Target, a GNAT-family acetyltransferase from Mesorhizobium albiziae: MGKTELTAVLPWFDDADTRRWLGGRSWPAAALKLADGNDNRHVLLAVHGDTPVGLADVERYADGRASFANITAPSARRRGFGTSTIGALLAAPLFSDVVEFFAGVEDGNLASENLLRAAGFTEVTGIDADGFRHFAWSRPGRAFCVPWQPPAG

Starting design, a 63-residue minibinder: MKPKIELKKLKSESSGLKSKFKLTLEEKIEIVREVFKEEGDNDPEAFERYVQYIKKKGFVFSD

The predicted pose of the binder on its target:
């Protein structure tokens, strides 16, 4: 079903930076299992031409928001693929009903902070007790909740 | 210069959990625990990192 694409993604999780910020090879397997039979969770492969360059895990919430994770293949990093992948998520017809996207970023993950700002996201929280902050992007004409909080659940 | 990206939805393999209702946080954690067990992944730091991902509702890495 997606076995060939998953096989292409697994080596990305042997990379030291990937393991530092996300984890090992169980990460994509867990993401796919959480999406199994779940209309509100989507695992997406980002391709350039025929080459896989990224993976996204998007979860929808009842309030019209969506969270996501995005990983760029280690060999494709620093070439604009991360920013382009996030842009494709925001523009995808699959998510046309999503009014706000957000993601948490662990403190010290400067590459992720820079990526989100380049993709038009705004820092909407400070660093929480677990060392994370959130960035969000909303469709035009919508304001963020104040104070911003992730959806319950 | 902006590379062109095409998104392809990945279909998961069939599992015993076939539901359209939302999972609770606790149910998500138990599903992930079983995946780590099935993959033979005994790294508790990696498991806790995934739990943080679930709790923080997303996590972006990297350009």
């Amino acid at each position: 079903m997606g076995k060939t694409e998953l096989t292409a993604v697994l080596p990305w999780f042997d990379d030291a930076d990937t393991r530092r910020w996300l984890g090992g090879r169980s990460w994509p397997a867990a993401a796919l299992k959480l999406a199994d039979g779940n209309d509100n969770r989507h695992v997406l492969l980002a391709v350039h031409g025929d080459t896989p360059v990224g993976l996204a895990d998007v979860e929808r919430y009842a309030d019209g928001r969506a969270s996501f994770a995005n990983i760029t293949a280690p060999s494709a990093r620093r070439r604009g693929f991360g920013t382009s992948t996030i842009g494709a998520l925001l523009a995808a017809p699959l998510f046309s009903d999503v009014v706000e996207f957000f993601a948490g970023v662990e403190d010290g993950n400067l590459a992720s902070e820079n990526l989100l700002r380049a993709a038009g996201f705004t820092e909407v929280t400070g660093i929480d007790a677990d060392g994370f902050r959130h960035f969000a992007w909303s469709r035009p004409g919508r304001a963020f909740c104040v104070p911003w909080q992730p959806p319950a659940g | 210069m902006k590379p062109k990206i095409e998104l392809k939805k990945l279909k998961s393999e069939s599992s015993g959990l076939k539901s359209k209702f939302k999972l609770t946080l606790e149910e998500k954690i138990e599903i992930v625990r079983e995946v780590f067990k099935e993959e033979g992944d005994n790294d508790p730091e990696a498991f806790e990192r995934y739990v943080q991902y679930i709790k923080k509702k997303g996590f972006v890495f990297s350009d």

The site is broad. The binder's first strand pairs with the target strand around L45 and V47, and its two helices cover the target's surface from W21 to L34. Its second strand runs beside target F68 and N70, near the target's acidic E106, D128 and D130. All structures and outcomes here are computational predictions, not measured in any experiment.

## Round 1: L10A/S62D

Problem: What happens when L10A/S62D trims a leucine after the first strand and adds an acid near the C-terminus?

Solution: The pair ranks about level with the start, which remains the working design. A10 keeps its backbone pairing with target V43 but no longer reaches target E5, L32 or L45. D62 loses the serine's hydrogen bond to target R77 and only grazes that region. These side-chain contacts appear dispensable.

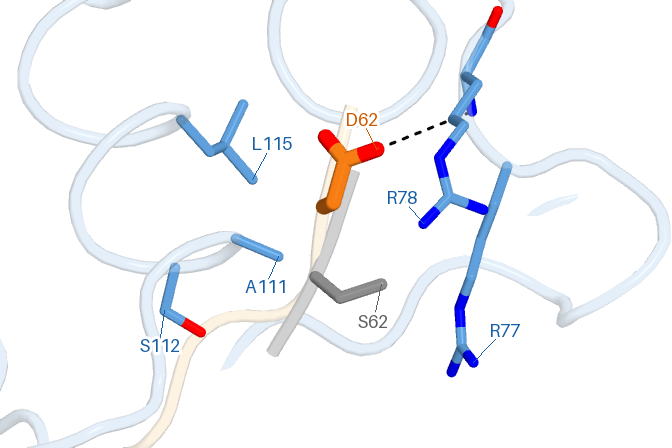
S62D near target R77, R78 and L115, with the old side chain gray, the new one orange and target residues blue. Each close-up shows one of several predicted models, with close polar atoms joined by dashes; a bond that most other predictions lack is treated as absent in the text.

## Round 2: S12E/R49F

Problem: How does S12E/R49F fare, with an acid in a loop and an aromatic ring on the second helix?

Solution: It ranks worse and is dropped. F49 still lies against target W21 and L22, but cannot reproduce arginine's salt bridge to target E106 or hydrogen bond to the target R20 backbone. E12 loses a hydrogen bond to target D36 and sets one acid beside another. Either replacement could be responsible.

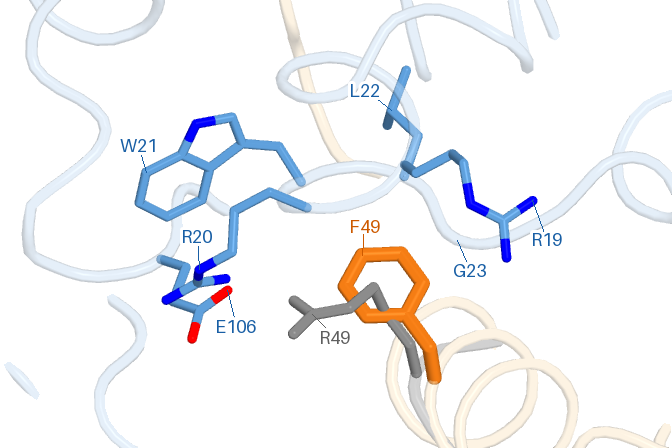
R49F beside target R20, W21, L22 and E106.

## Round 3: I31L

Problem: Does it matter that I31L moves a side-chain branch on the first helix?

Solution: The replacement is predicted to be tolerated, but is not kept. Both isomers rest against target K33 and L34, suggesting that this patch accepts either shape.

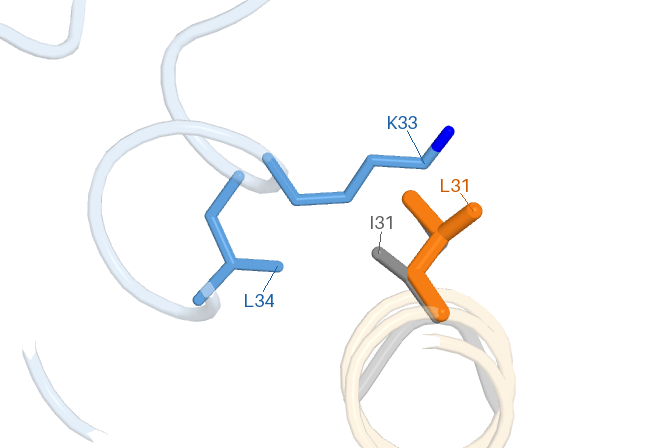
I31L beside target K33 and L34.

## Round 4: I5K/K56D

Problem: What follows from I5K/K56D, which adds a charge before the first strand and reverses one on the second helix?

Solution: The pair is predicted to diminish binding and is discarded. K5 gains a hydrogen bond to the target S84 backbone but gives up isoleucine's nonpolar contacts with target A46 and F81. At binder position 56, salt bridges to target D128 and D130 give way to neighboring negative charges. Both changes plausibly cost something, though their shares are unknown.

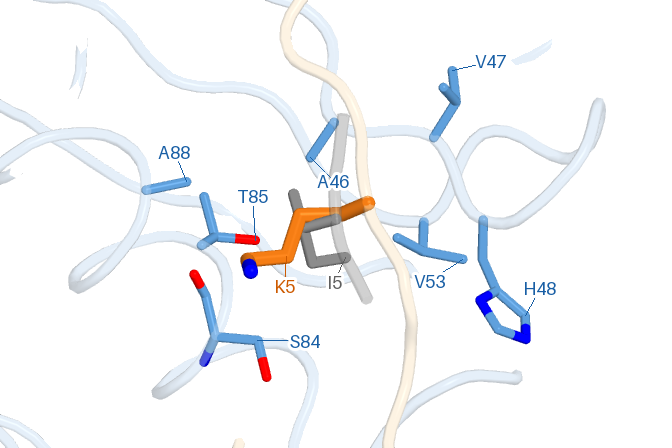
I5K near target A46, S84 and T85.

## Round 5: D63L

Problem: What if D63L makes the binder's terminal side chain hydrophobic?

Solution: The ranking hardly moves, so aspartate stays. A backbone hydrogen bond to target R78 and contact with target L115 are exchanged for packing against target R77 and A111, perhaps an even trade.

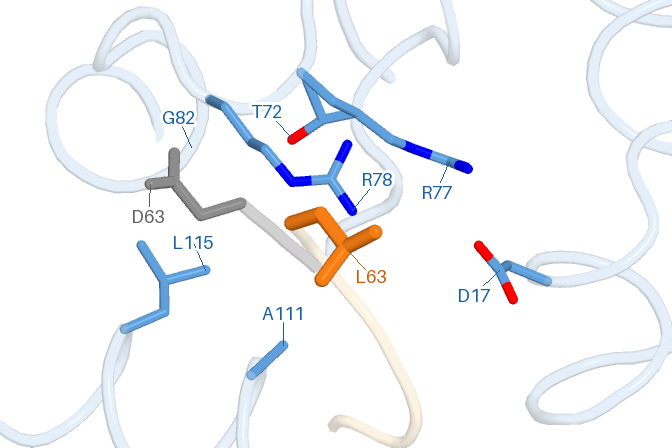
D63L near target R77, R78, A111 and L115.

## Round 6: F59L

Problem: How does the second strand respond when F59L removes a ring?

Solution: This variant scores level with the working design and is set aside. Leucine loses touch with target W21 and F132 but still meets L22, while its backbone pairs with target F68 and N70. Strand pairing may matter more here than the ring.

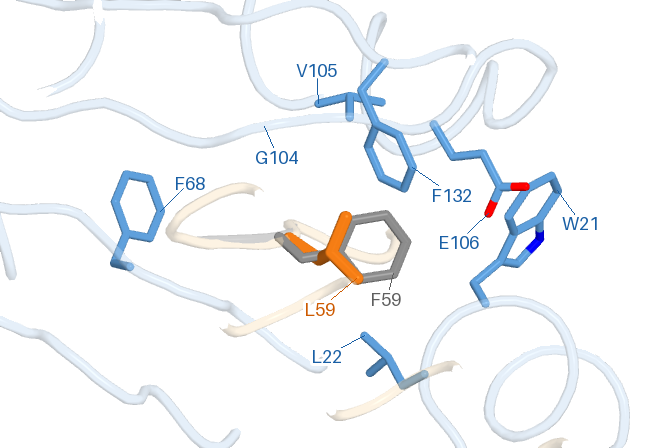
F59L among target W21, L22, F68 and F132.

## Round 7: S19T/F59L

Problem: What if that replacement comes with a loop threonine, as S19T/F59L?

Solution: The result is again a tie, and neither is retained. T19 hydrogen-bonds to the target D36 backbone, where serine had no lasting contact. Binder L59 now settles against target F68, A69 and A103, so its placement seems variable.

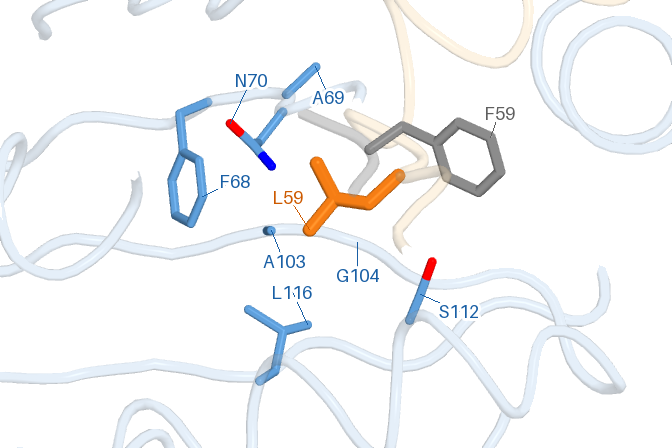
F59L beside target F68, A69 and A103.

## Round 8: K22Y

Problem: What does K22Y do in the loop leading to the first helix?

Solution: It scores above the start and becomes the working design. Lysine only brushes target Y61, whereas tyrosine lies against target N40, Y61 and A62. Nearby, binder S19 gains backbone hydrogen bonds to target G37 and D39, and binder F21 meets target G37. The broad ring probably helps seat the whole loop.

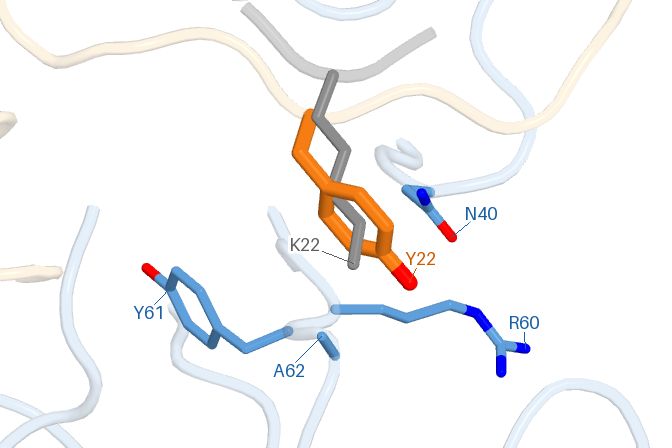
K22Y beside target N40, Y61 and A62.

## Round 9: S19K

Problem: With Y22 in place, what comes of adding a charge to that loop through S19K?

Solution: Predicted binding is about unchanged, and serine stays. Lysine makes the same hydrogen bonds to target G37 and D39, presumably because they involve only backbone atoms.

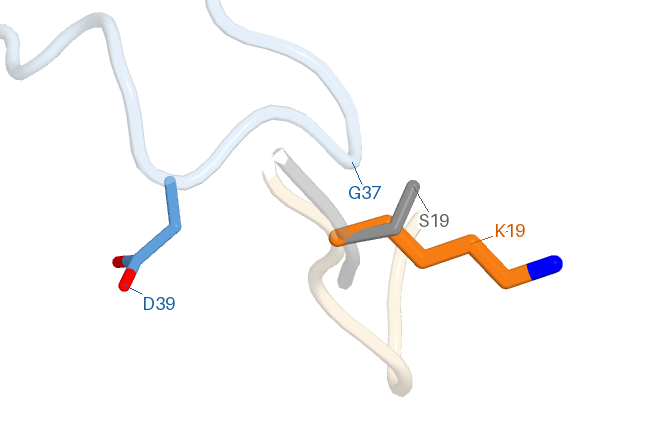
S19K beside target G37 and D39.

## Round 10: E6D/S14E

Problem: How does E6D/S14E fare, shortening an acid on the first strand and adding another in the following loop?

Solution: The pair is predicted to be tolerated, without displacing the working design. D6 preserves backbone pairing with target V47. E14 loses serine's hydrogen bonds to target D36, which apparently contribute little.

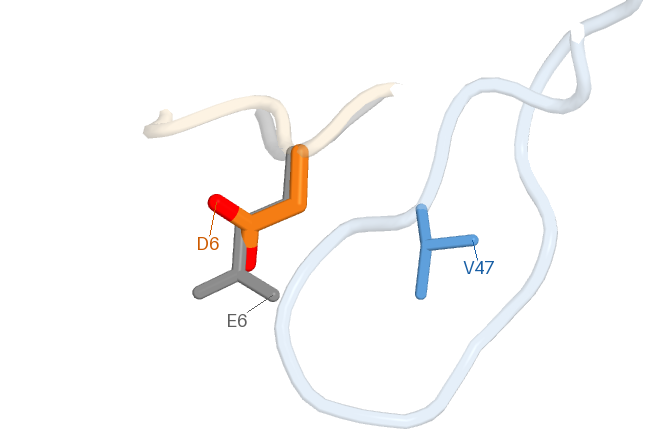
E6D beside target V47.

## Round 11: Q52M

Problem: What happens when Q52M exchanges an amide for a thioether on the second helix?

Solution: The two versions rank alike, and glutamine remains. These side chains are similar in length and both lean on target F132, so polarity seems unimportant to this contact.

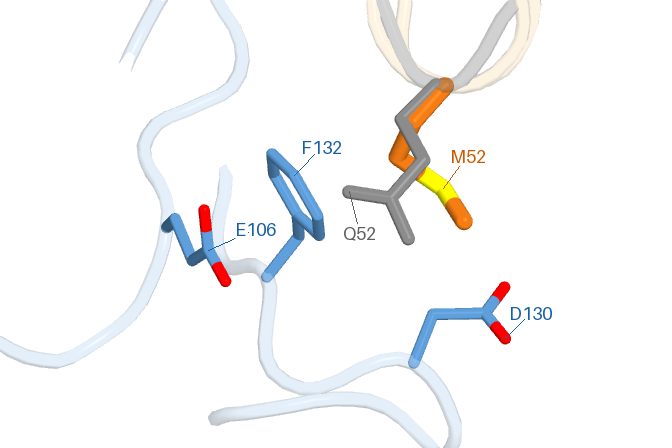
Q52M near target E106, D130 and F132.

## Round 12: E6M/Q52R

Problem: E6M/Q52R removes a strand acid and adds a helix base; how does this more positive binder rank?

Solution: It is neither superior nor inferior by the score, and is not adopted. M6 retains the backbone pairing with target V47. R52 trades contact with target F132 for a salt bridge to target E106, so a new ion pair need not bring a net gain.

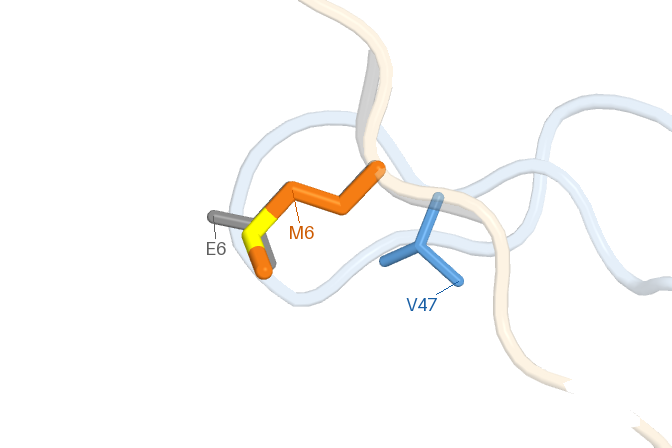
E6M beside target V47.

## Round 13: Y50M

Problem: What if Y50M puts a flexible chain in place of a ring on the second helix?

Solution: It scores about the same, leaving the working design unchanged. Methionine keeps contact with target W27 and A30, while losing target L34 and the hydrogen bond to the target A31 backbone. The remaining nonpolar packing may suffice.

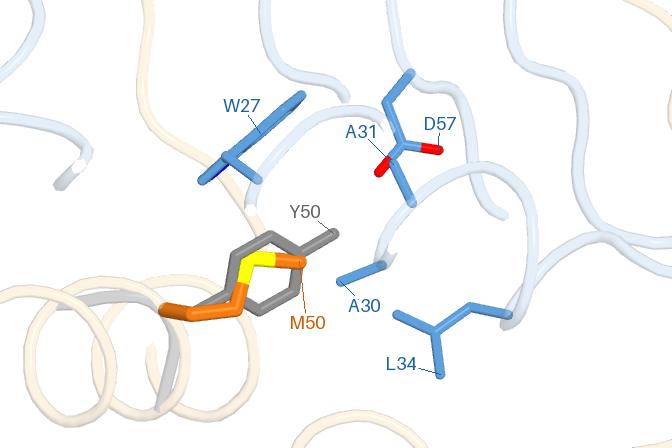
Y50M among target W27, A30, A31 and L34.

## Round 14: S14T

Problem: Does the methyl group that S14T adds to the long loop make a difference?

Solution: Little change is predicted, and serine is retained. Threonine also carries a hydroxyl and preserves the hydrogen bonds to target D36.

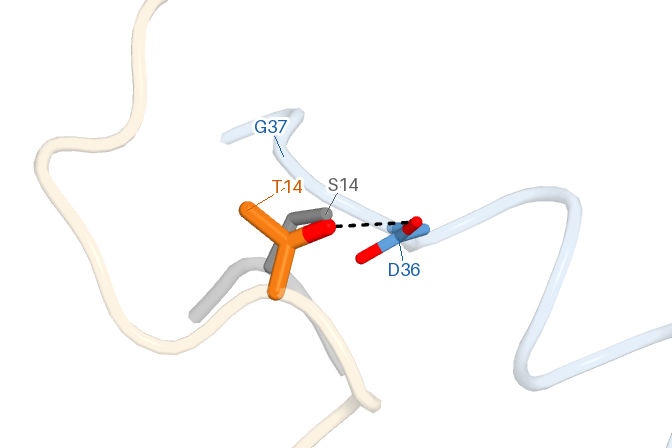
S14T beside target D36 and G37.

## Round 15: I5F/R49K

Problem: What results from I5F/R49K, with a ring before the first strand and a different base on the second helix?

Solution: The pair ties with the working design and is left behind. F5 covers target A46, F81 and S84 as isoleucine does and adds T85, although binder P3 shifts away from target G80 and F81. K49 preserves the salt bridge to target E106. Each position keeps its chemical character, which may explain the tie.

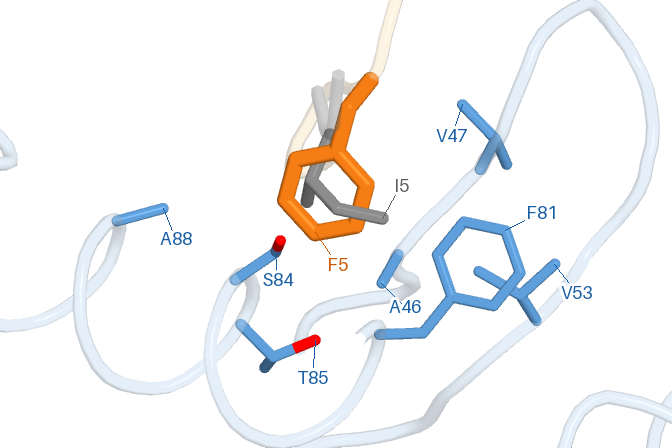
I5F among target A46, F81, S84 and T85.

## Round 16: Y50F

Problem: What is the effect of removing just a hydroxyl from the second helix with Y50F?

Solution: The replacement is predicted to be neutral and is not adopted in this round. The hydrogen bond to the target A31 backbone disappears, but the ring nestles among target W27, A30, A31 and L34. As with methionine, nonpolar contact appears sufficient.

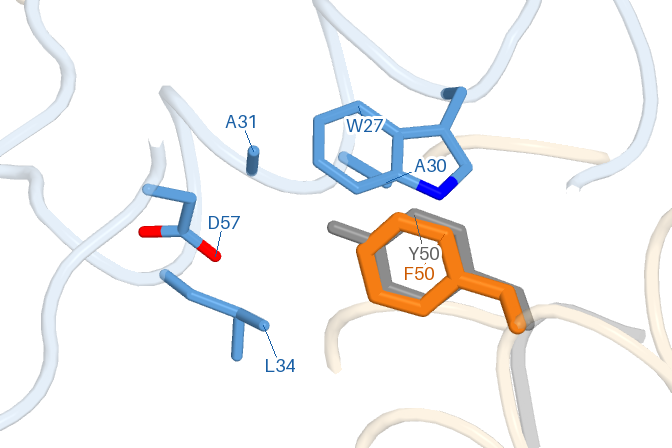
Y50F among target W27, A30, A31 and L34.

## Round 17: S19K/R49K

Problem: How do the loop and helix lysines behave together in S19K/R49K?

Solution: They rank alongside the working design, which stands. K19 maintains backbone bonds to target G37 and D39, and K49 still pairs with target E106. Lysine seems an adequate stand-in for arginine there.

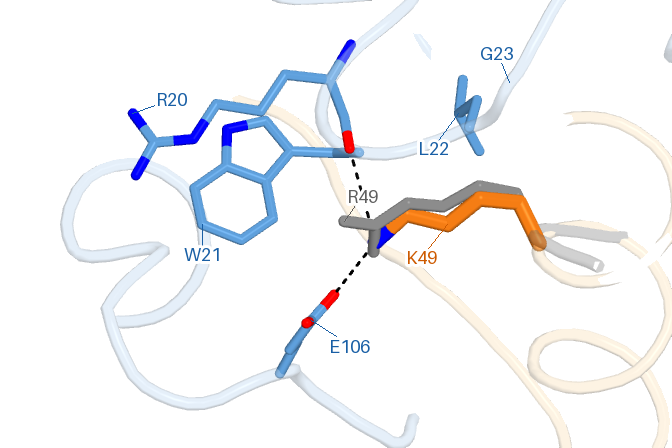
R49K beside target R20, W21, L22 and E106.

## Round 18: P3Y/Y50F

Problem: What happens when P3Y/Y50F combines a tyrosine near the N-terminus with the helix phenylalanine?

Solution: The pair is predicted to boost binding, and both replacements enter the working design. Y3 keeps proline's contacts with target G80 and F81, extends its packing to target H48, R79 and S84, and hydrogen-bonds to the R79 backbone. Binder K2 also gains hydrogen bonds to target R79 and S84. F50 sits as it does in round 16, where it is neutral alone, so P3Y is the likely source of the gain.

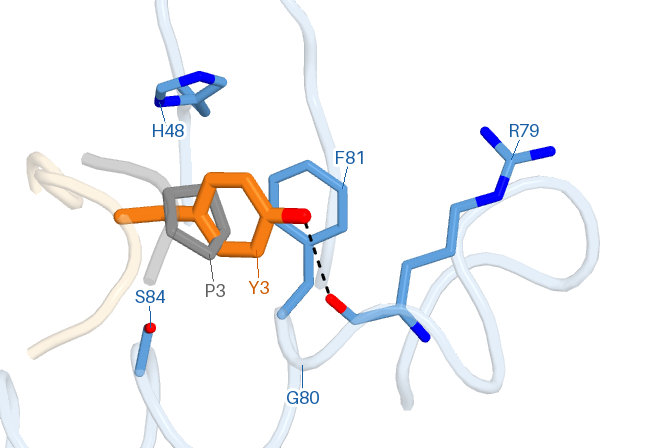
P3Y among target H48, R79, G80, F81 and S84.

## Round 19: K18P/R49K

Problem: How does K18P/R49K fare, restricting the long loop's backbone while shortening the helix base?

Solution: It scores on a par with the working design and is not carried forward. P18 touches target G37 and D39 just as lysine does, and K49 holds the salt bridge to target E106. Those conserved contacts probably account for the similar result.

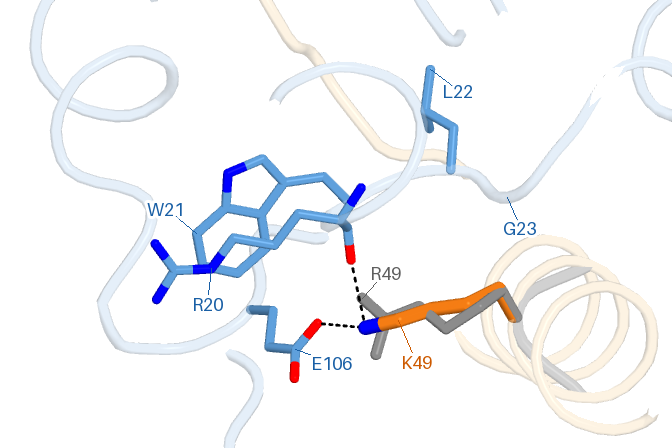
R49K near target R20, L22, G23 and E106.

## What this target wants

The best design overall comes from round 18 and carries P3Y/K22Y/Y50F: MKYKIELKKLKSESSGLKSKFYLTLEEKIEIVREVFKEEGDNDPEAFERFVQYIKKKGFVFSD

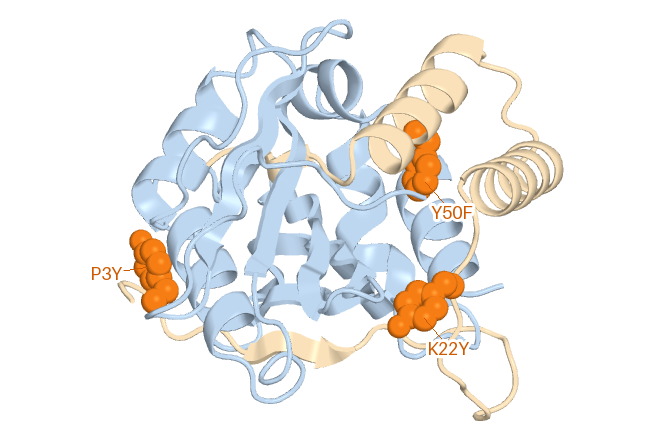
The final complex, with the target pale blue, the binder pale orange and the side chains of P3Y/K22Y/Y50F as orange spheres.

The predictions favor tyrosines at two binder loop positions: 22, against target N40, Y61 and A62, and 3, against target H48 and R79 to F81. In both cases, nearby binder residues gain hydrogen bonds as well.

The rest of the modeled interface relies on backbone pairing along both strands, nonpolar packing and complementary charge. The predictions favor a hydrophobic residue at binder position 5, arginine or lysine at 49 facing target E106, and lysine at 56 facing target D128 and D130. Binder position 50 accepts tyrosine, phenylalanine or methionine, and 31 and 59 accept leucine. Positions 6 and 19, which bond through their backbones, allow varied side chains. Binder L7, Y53, V60 and F61 also lie in the interface, but their preferences are untested.

The combinations to avoid are a charge at binder position 5 with an acid at 56, and an acid at 12 with loss of the positive charge at 49. Because these replacements come in pairs, the cost of each alone remains an inference.